Student: The target is an ATP-cone domain-containing protein, with this sequence: MPKTVIKKDGRKEPFIKEKIVVSAVKSGASVEVARDIAEKIEEHPKDEIKTLWIRKQVSDELKLHNPDWLKRWYSYDKNVKRLHKYGY

The starting nanobody is: QVQLVETGGGSVQAGDSLTLSCAASERISDDYNMGWYRQVPGKEREPVAALWWVTGRANYADSVEGRFTISRDNAKNTMYLRMSSLKPEDTAVYYCAAVDLGSDDPDYYYWGQGTQVTVSS

Predicted complex (target, then binder):
């Protein structure tokens, strides 16, 4: 079960599955889908996981449900630098 | 470089089942994600199912959930897509895909050649 997330620049922060839920909901996913994504990622066997792995799993899951959610996720991620700083 | 080969495509009737196979040329490590995509001529490839290699969790497009099952056989380096209750709208070229998330380019996908699935009314 993850405890720590390794950012792209090598910094470490706590794993907080609610950040995944918020990011998915902001992209248009229902709360139920967003919680399911976060629970699947929480099942990762390692204590430390990379932000890039989390982001890839979220983006892939969003596309599986609805391509419009993926478009919003990329637009939000690309255009809102605070998410890179505070989220996954 | 991993090479992927799909087999098992064909023509079937609506309601039938079909299983696709994707053989990998080398052992797939835990850093890989693998999945199935499909493409209808004139449209973009769309994801169908994904297998998170490190967790073993499967994920499905809404249009196929409950009907399709992705699985793997690590001893054979092979991934499967069991498709049940097939519909004419499932007609497409099916591709298996792999991405090595531990590589220098985790956005680079390896693709198979594709296998045609045709579902008649």
């Amino acid at each position: 079960m993850p405890k720590t997330v390794i950012k792209k620049d090598g910094r470490k922060e706590p794993f907080i599955k609610e950040k995944i839920v918020v990011s998915a909901v902001k992209s248009g996913a229902s709360v139920e889908v967003a919680r399911d994504i976060a629970e699947k990622i929480e099942e990762h066997p390692k204590d430390e996981i990379k932000t890039l792995w989390i982001r890839k799993q979220v983006s892939d899951e969003l596309k599986l449900h609805n391509p419009d959610w993926l478009k919003r996720w990329y637009s939000y991620d690309k255009n809102v630098k605070r998410l890179h700083k505070y989220g996954y | 470089q991993v090479q992927l080969v799909e087999t098992g495509g064909g023509s079937v009737q609506a309601g039938d089942s079909l299983t696709l196979s994707c053989a990998a040329s080398e052992r797939i490590s835990d850093d890989y994600n693998m999945g199935w995509y499909r493409q209808v001529p004139g449209k973009e490839r769309e994801p169908v199912a994904a297998l998170w290699w490190v967790t073993g969790r499967a994920n499905y497009a809404d249009s196929v959930e409950g009907r399709f099952t992705i699985s793997r056989d690590n001893a054979k380096n092979t991934m499967y897509l069991r498709m049940s209750s097939l519909k004419p709208e499932d007609t497409a070229v099916y591709y298996c895909a792999a991405v090595d998330l531990g590589s220098d380019d985790p956005d680079y996908y390896y693709w198979g050649q594709g296998t045609q699935v045709t579902v008649s009314s």

Tutor: All structures and binding effects discussed here are computed predictions, not experimental measurements.

Student: Numbering each chain sequentially, the first design makes L101F and Y109A in the binder's CDR3. L101 rests on target W53 and K56, while Y109 touches and hydrogen-bonds to that lysine. What is the impact on binding strength?

Tutor: Predicted strength falls sharply, so the starting design remains the parent, the best so far. No reliable bound pose emerges, and either substitution could be responsible.

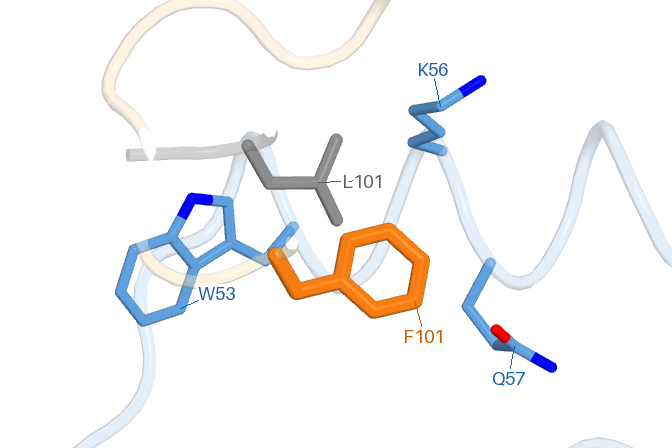
L101F beside target W53, K56 and Q57, with the old side chain gray, the new one orange and target residues blue. Throughout, dashed lines are the polar contacts of just the one model drawn; the text follows the consensus of the predictions, so the two can differ.

Student: Next come R57I and Y109L. R57, in CDR2, lies against target K40 and forms a salt bridge with target E43; Y109 bonds to target K56. Do they leave binding intact?

Tutor: No, predicted binding is badly impaired, and the binder's placement is uncertain. Both new side chains are hydrocarbons that cannot make the old polar contacts, which may explain the loss.

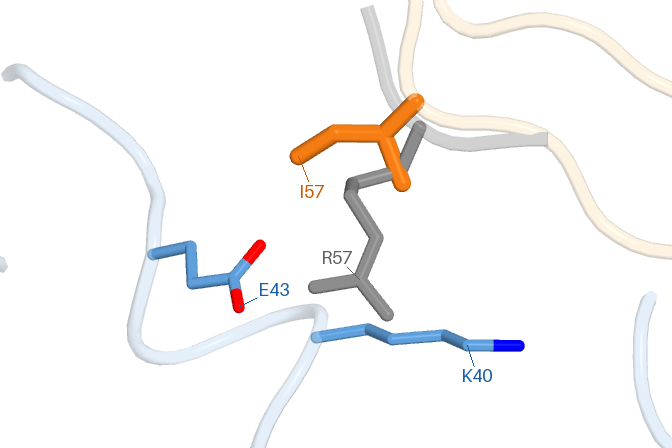
R57I overlaid on the parent's pose, near target K40 and E43.

Student: V54, in CDR2, nestles against target H44, P45 and W53. Does V54I, paired with Y109F at the contact with target K56, do anything to binding?

Tutor: Yes, it greatly weakens predicted binding, leaving no dependable pose. Both changes are small: isoleucine adds a carbon and phenylalanine drops a hydroxyl. Crowding, a lost hydrogen bond or both could be the cause.

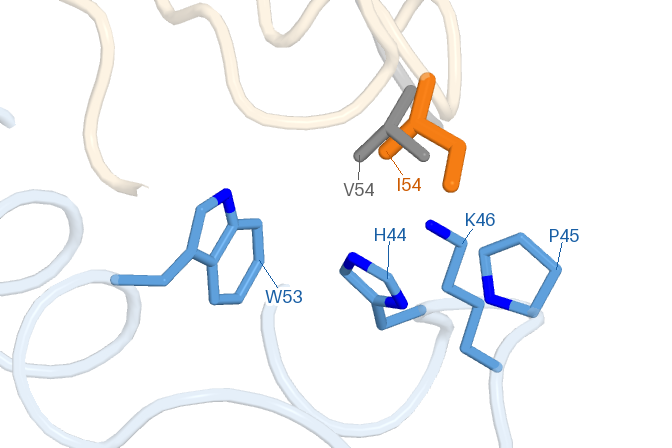
V54I among target H44, P45, K46 and W53.

Student: What is the impact of Y109D alone, replacing the tyrosine that lies along target K56?

Tutor: Computed binding strength decreases, and the parent stays. Aspartate could in principle pair with lysine, but no trustworthy pose shows that. A negative charge apparently cannot replace the tyrosine's reach and ring.

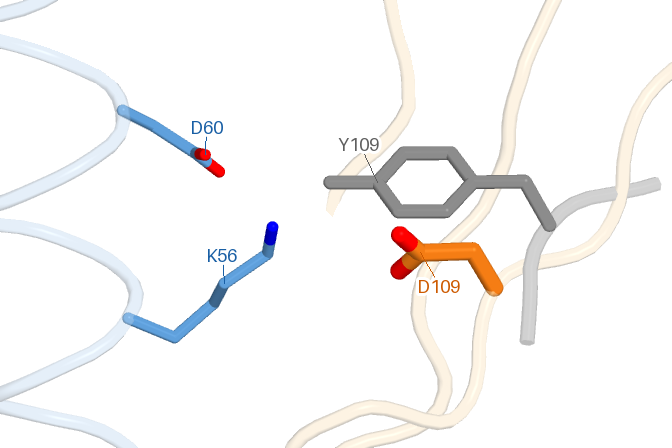
Y109D near target K56 and D60.

Student: Do L101A and D104Y leave binding intact? L101 leans on target W53 and K56, while D104, also in CDR3, has no consistent contact.

Tutor: Yes, and they improve predicted binding, so both enter the parent. A101 still touches W53 and K56, and Y104 reaches target K8 and L52. Elsewhere, binder D31 gains a salt bridge to target K50. Target K56 now meets binder V99 and bonds to the backbone of P106, though it loses its packing against Y109. The new aromatic contact may help, or alanine may let the loop settle differently; the pair does not separate them.

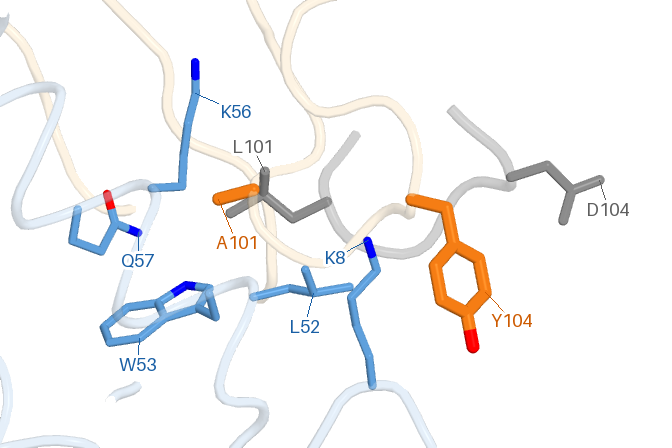
L101A and D104Y with target K8, L52, W53 and K56.

Student: In this parent, N59 of CDR2 hydrogen-bonds to target K40 and touches target E61, and Y109 still bonds to target K56. Do N59H and Y109V affect binding at all?

Tutor: Yes, modelled binding is far weaker, with no convincing docked arrangement. Valine cannot supply the tyrosine's hydrogen bond, but histidine could contribute to the loss too.

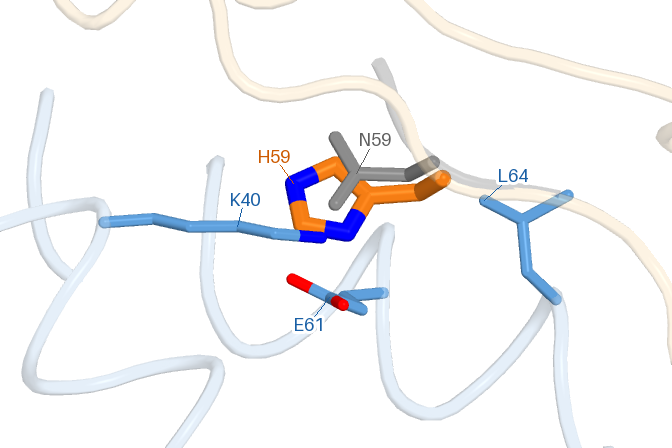
N59H overlaid on the parent's pose, near target K40, E61 and L64.

Student: How does V54F alone affect binding strength, given the valine's place against target H44, P45 and W53?

Tutor: Predicted strength drops steeply. The pose is too uncertain to read contacts from, but a reasonable inference is that a phenyl ring is too bulky for a space that suits valine.

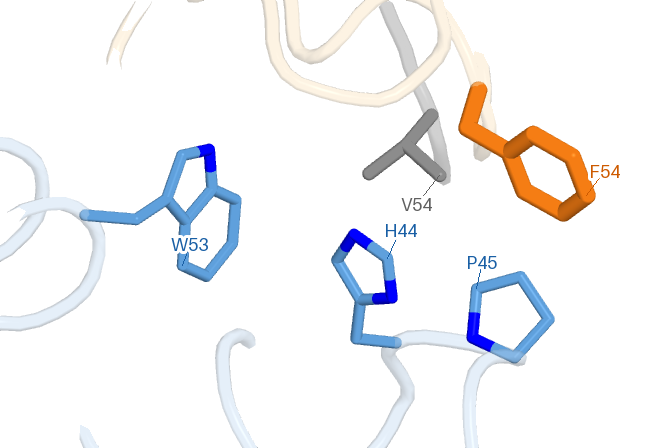
V54F beside target H44, P45 and W53.

Student: W52, in CDR2, lies against target K40, I41, W53 and Q57, and hydrogen-bonds to that glutamine. Does W52F leave binding intact?

Tutor: No, it severely impairs predicted binding, and the binder finds no clear position. Phenylalanine is aromatic, but it is smaller and lacks the indole NH, so it probably sacrifices both surface coverage and the hydrogen bond.

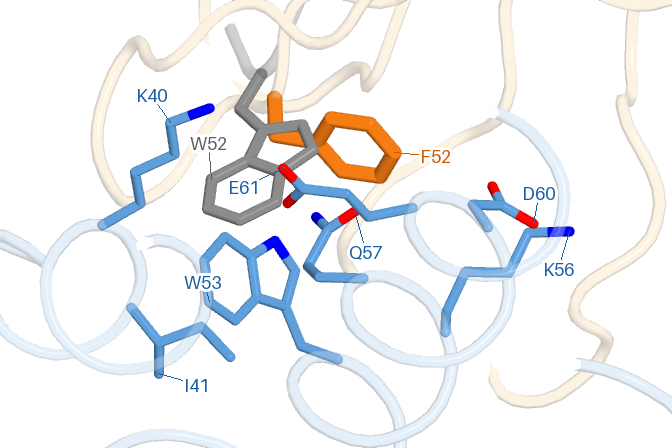
W52F overlaid on the parent's pose, with target K40, I41, W53 and Q57.

Student: Do R57D and A101W do anything to binding? R57 pairs with target E43 beside K40, and A101 sits against target W53 and K56.

Tutor: Yes, they are expected to weaken it greatly, and no reliable pose results. Aspartate might repel E43, and tryptophan might overfill the alanine's space, though neither substitution is isolated here.

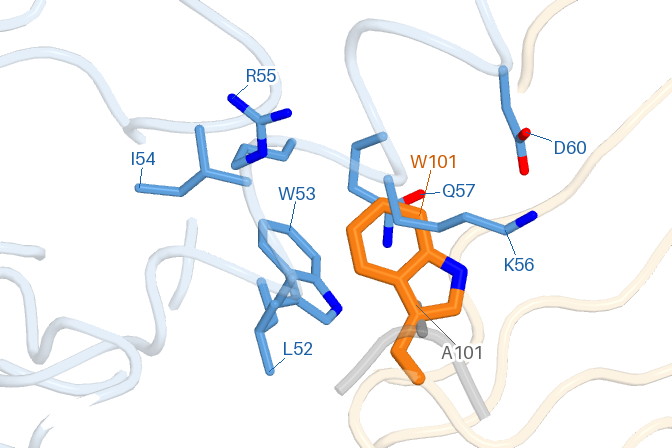
A101W overlaid on the parent's pose, near target L52, W53, K56 and Q57.

Student: What is the impact of N59K with Y109R? These replace the asparagine at target K40 and E61 and the tyrosine bonded to target K56.

Tutor: Computed binding strength decreases heavily, with no well-defined complex. Each substitution puts a positive charge where the parent meets a target lysine, so repulsion could add to the cost of losing the old bonds.

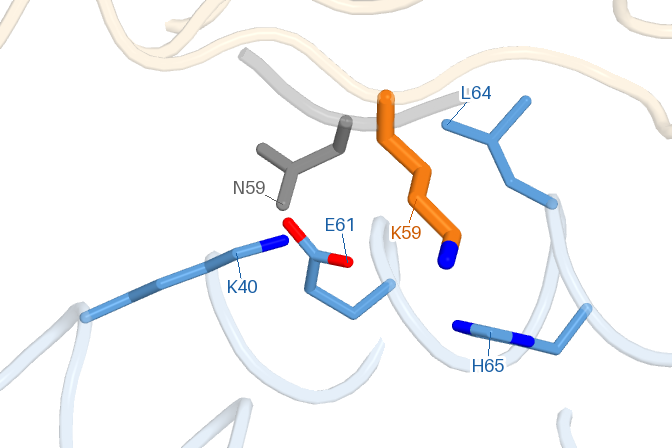
N59K near target K40, E61, L64 and H65.

Student: Does N59S alone, changing that same contact with target K40 and E61, leave binding intact?

Tutor: Yes, and predicted binding improves, making this the parent. S59 hydrogen-bonds to both K40 and E61, and binder W52 now touches and bonds to E61 too. Against that, binder D31 loses its salt bridge and binder R57 sits close to the like charge of K40. A short, neutral hydroxyl seems well suited to serving oppositely charged neighbours.

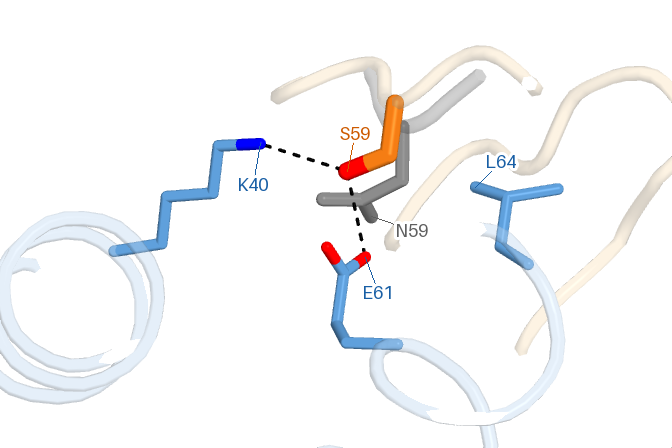
N59S with target K40, E61 and L64.

Student: S59 now bonds to target K40 and E61, and Y109 to target K56 and D60. Do S59Q and Y109H change binding at all?

Tutor: Yes, predicted binding becomes much weaker, and the placement is unresolved. Glutamine may be too long for the serine's bonding geometry, or histidine too short for the tyrosine's.

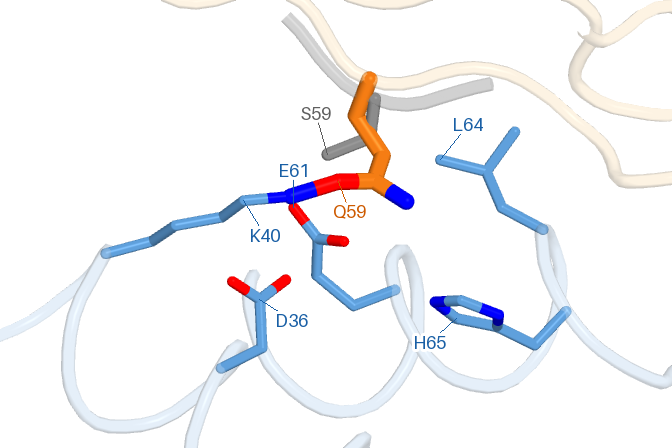
S59Q near target K40, E61, L64 and H65.

Student: At those same hydrogen-bonding positions, what do S59E and Y109L do to binding strength?

Tutor: It falls a long way in the prediction, again without a credible pose. Glutamate could be repelled by target E61, while the leucine side chain cannot hydrogen-bond to target K56 or D60.

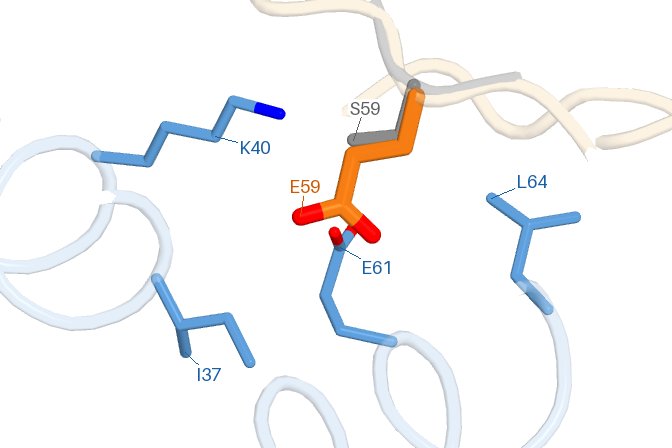
S59E overlaid on the parent's pose, with target I37, K40, E61 and L64.

Student: Do T55S and R57S leave binding intact? Both old CDR2 residues touch target E43, with R57 providing the salt bridge and also lying against target K40.

Tutor: No, they strongly impair modelled binding. S57 hydrogen-bonds to E43 but no longer rests on K40, and S55 only grazes E43. Binder P106 also loses its backbone bond to target K56. The serines probably cover too little of this surface.

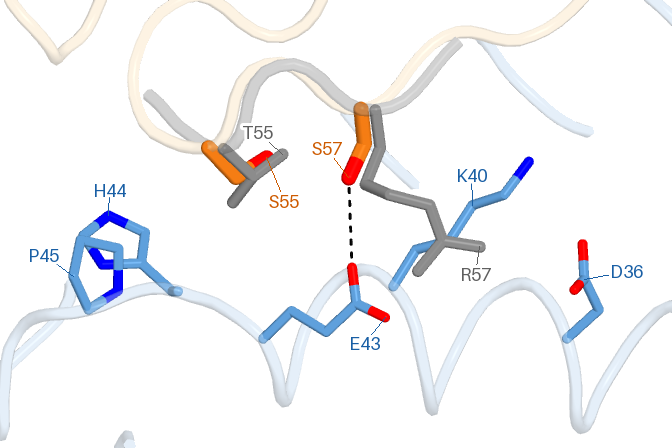
T55S and R57S near target K40, E43, H44 and P45.

Student: N33, in CDR1, hydrogen-bonds to target Q57, and R57 pairs with target E43 while close to the positive K40. Do N33T and R57H do anything to binding?

Tutor: Yes, they strengthen predicted binding, and both are carried forward. T33 keeps the bond to Q57, while H57 rests on K40 and hydrogen-bonds to E43. Binder D31 regains its salt bridge to target K50 and touches target W53, although the hydrogen bonds from W52 to target E61 and from Y109 to target D60 disappear. A mostly neutral histidine may preserve contact without repelling K40, but T33 could share the credit.

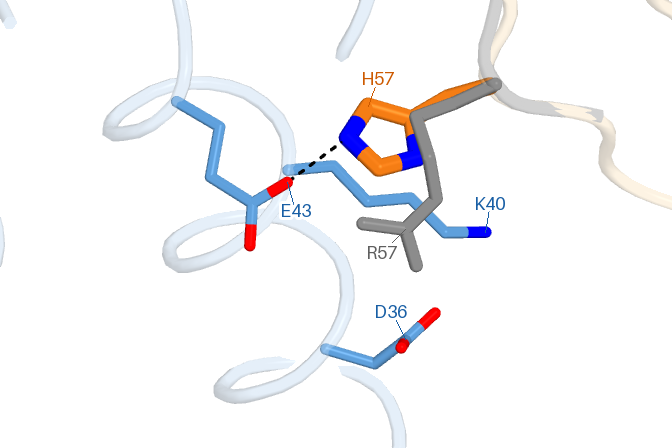
R57H beside target D36, K40 and E43.

Student: What is the impact of V54I with P106I? V54 sits against target H44, P45 and W53, and P106 in CDR3 touches target K56 and bonds to it through the backbone.

Tutor: Predicted strength decreases sharply, so the parent is kept. Both isoleucines retain those contacts, and binder D31 loses its touch on target W53. The contacts do not explain so large a drop.

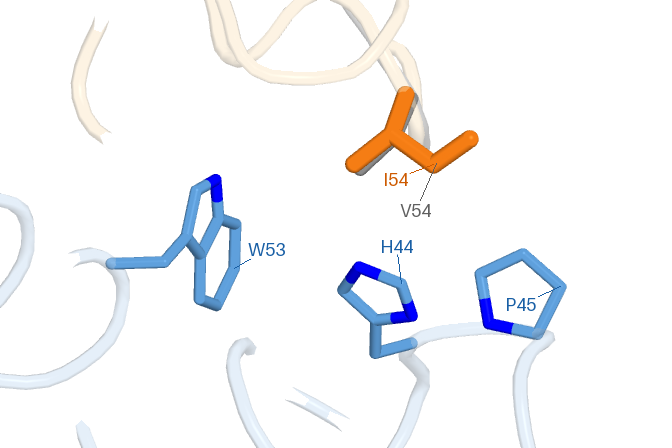
V54I with target H44, P45 and W53.

Student: Which design comes out best overall?

Tutor: The one carrying N33T, R57H, N59S, L101A and D104Y. Its predicted binding is far better than the starting design's, with moderate confidence in the modelled interface. Its sequence is: QVQLVETGGGSVQAGDSLTLSCAASERISDDYTMGWYRQVPGKEREPVAALWWVTGHASYADSVEGRFTISRDNAKNTMYLRMSSLKPEDTAVYYCAAVDAGSYDPDYYYWGQGTQVTVSS

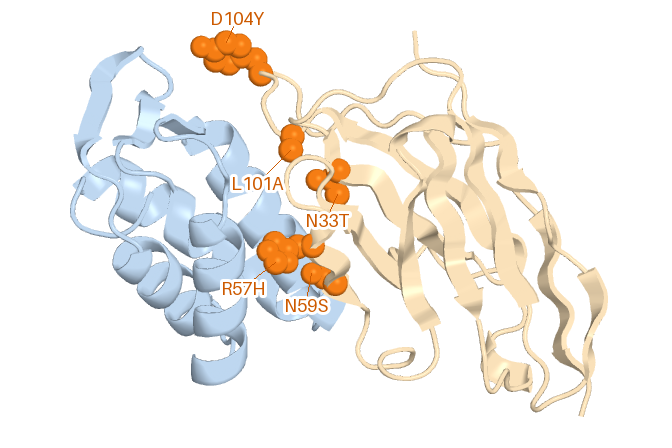
The whole final complex, with the target pale blue, the binder pale orange and side chains that differ from the start as orange spheres.

Student: What does this target want from a binder?

Tutor: The predictions favor a close fit to its largely helical face. In CDR2, that means tryptophan at 52 across target K40, I41, W53 and Q57, and a compact valine at 54 against target H44, P45 and W53. Around target K40, E43 and E61, they favor polar residues with little or no charge: histidine at 57 and a small serine at 59.

In CDR3, the favored design surrounds target K56 with V99, A101, P106, a salt bridge from D107 and a hydrogen bond from Y109. A small residue at 101 is favored together with tyrosine at 104, which reaches target K8 and L52. CDR1 adds an acidic D31 for target K50 and a polar T33 for target Q57. From the framework, P47 meets target K63 and L64, and D62 bonds to target H65.

The predictions argue against phenylalanine at 52 or 54 and against replacing Y109: every design without that tyrosine fares worse, although only Y109D tests it alone. Aromatic bulk at 101, larger or charged residues at 59, serines at both 55 and 57, and isoleucines at both 54 and 106 also look unfavorable, but that evidence comes only from paired substitutions.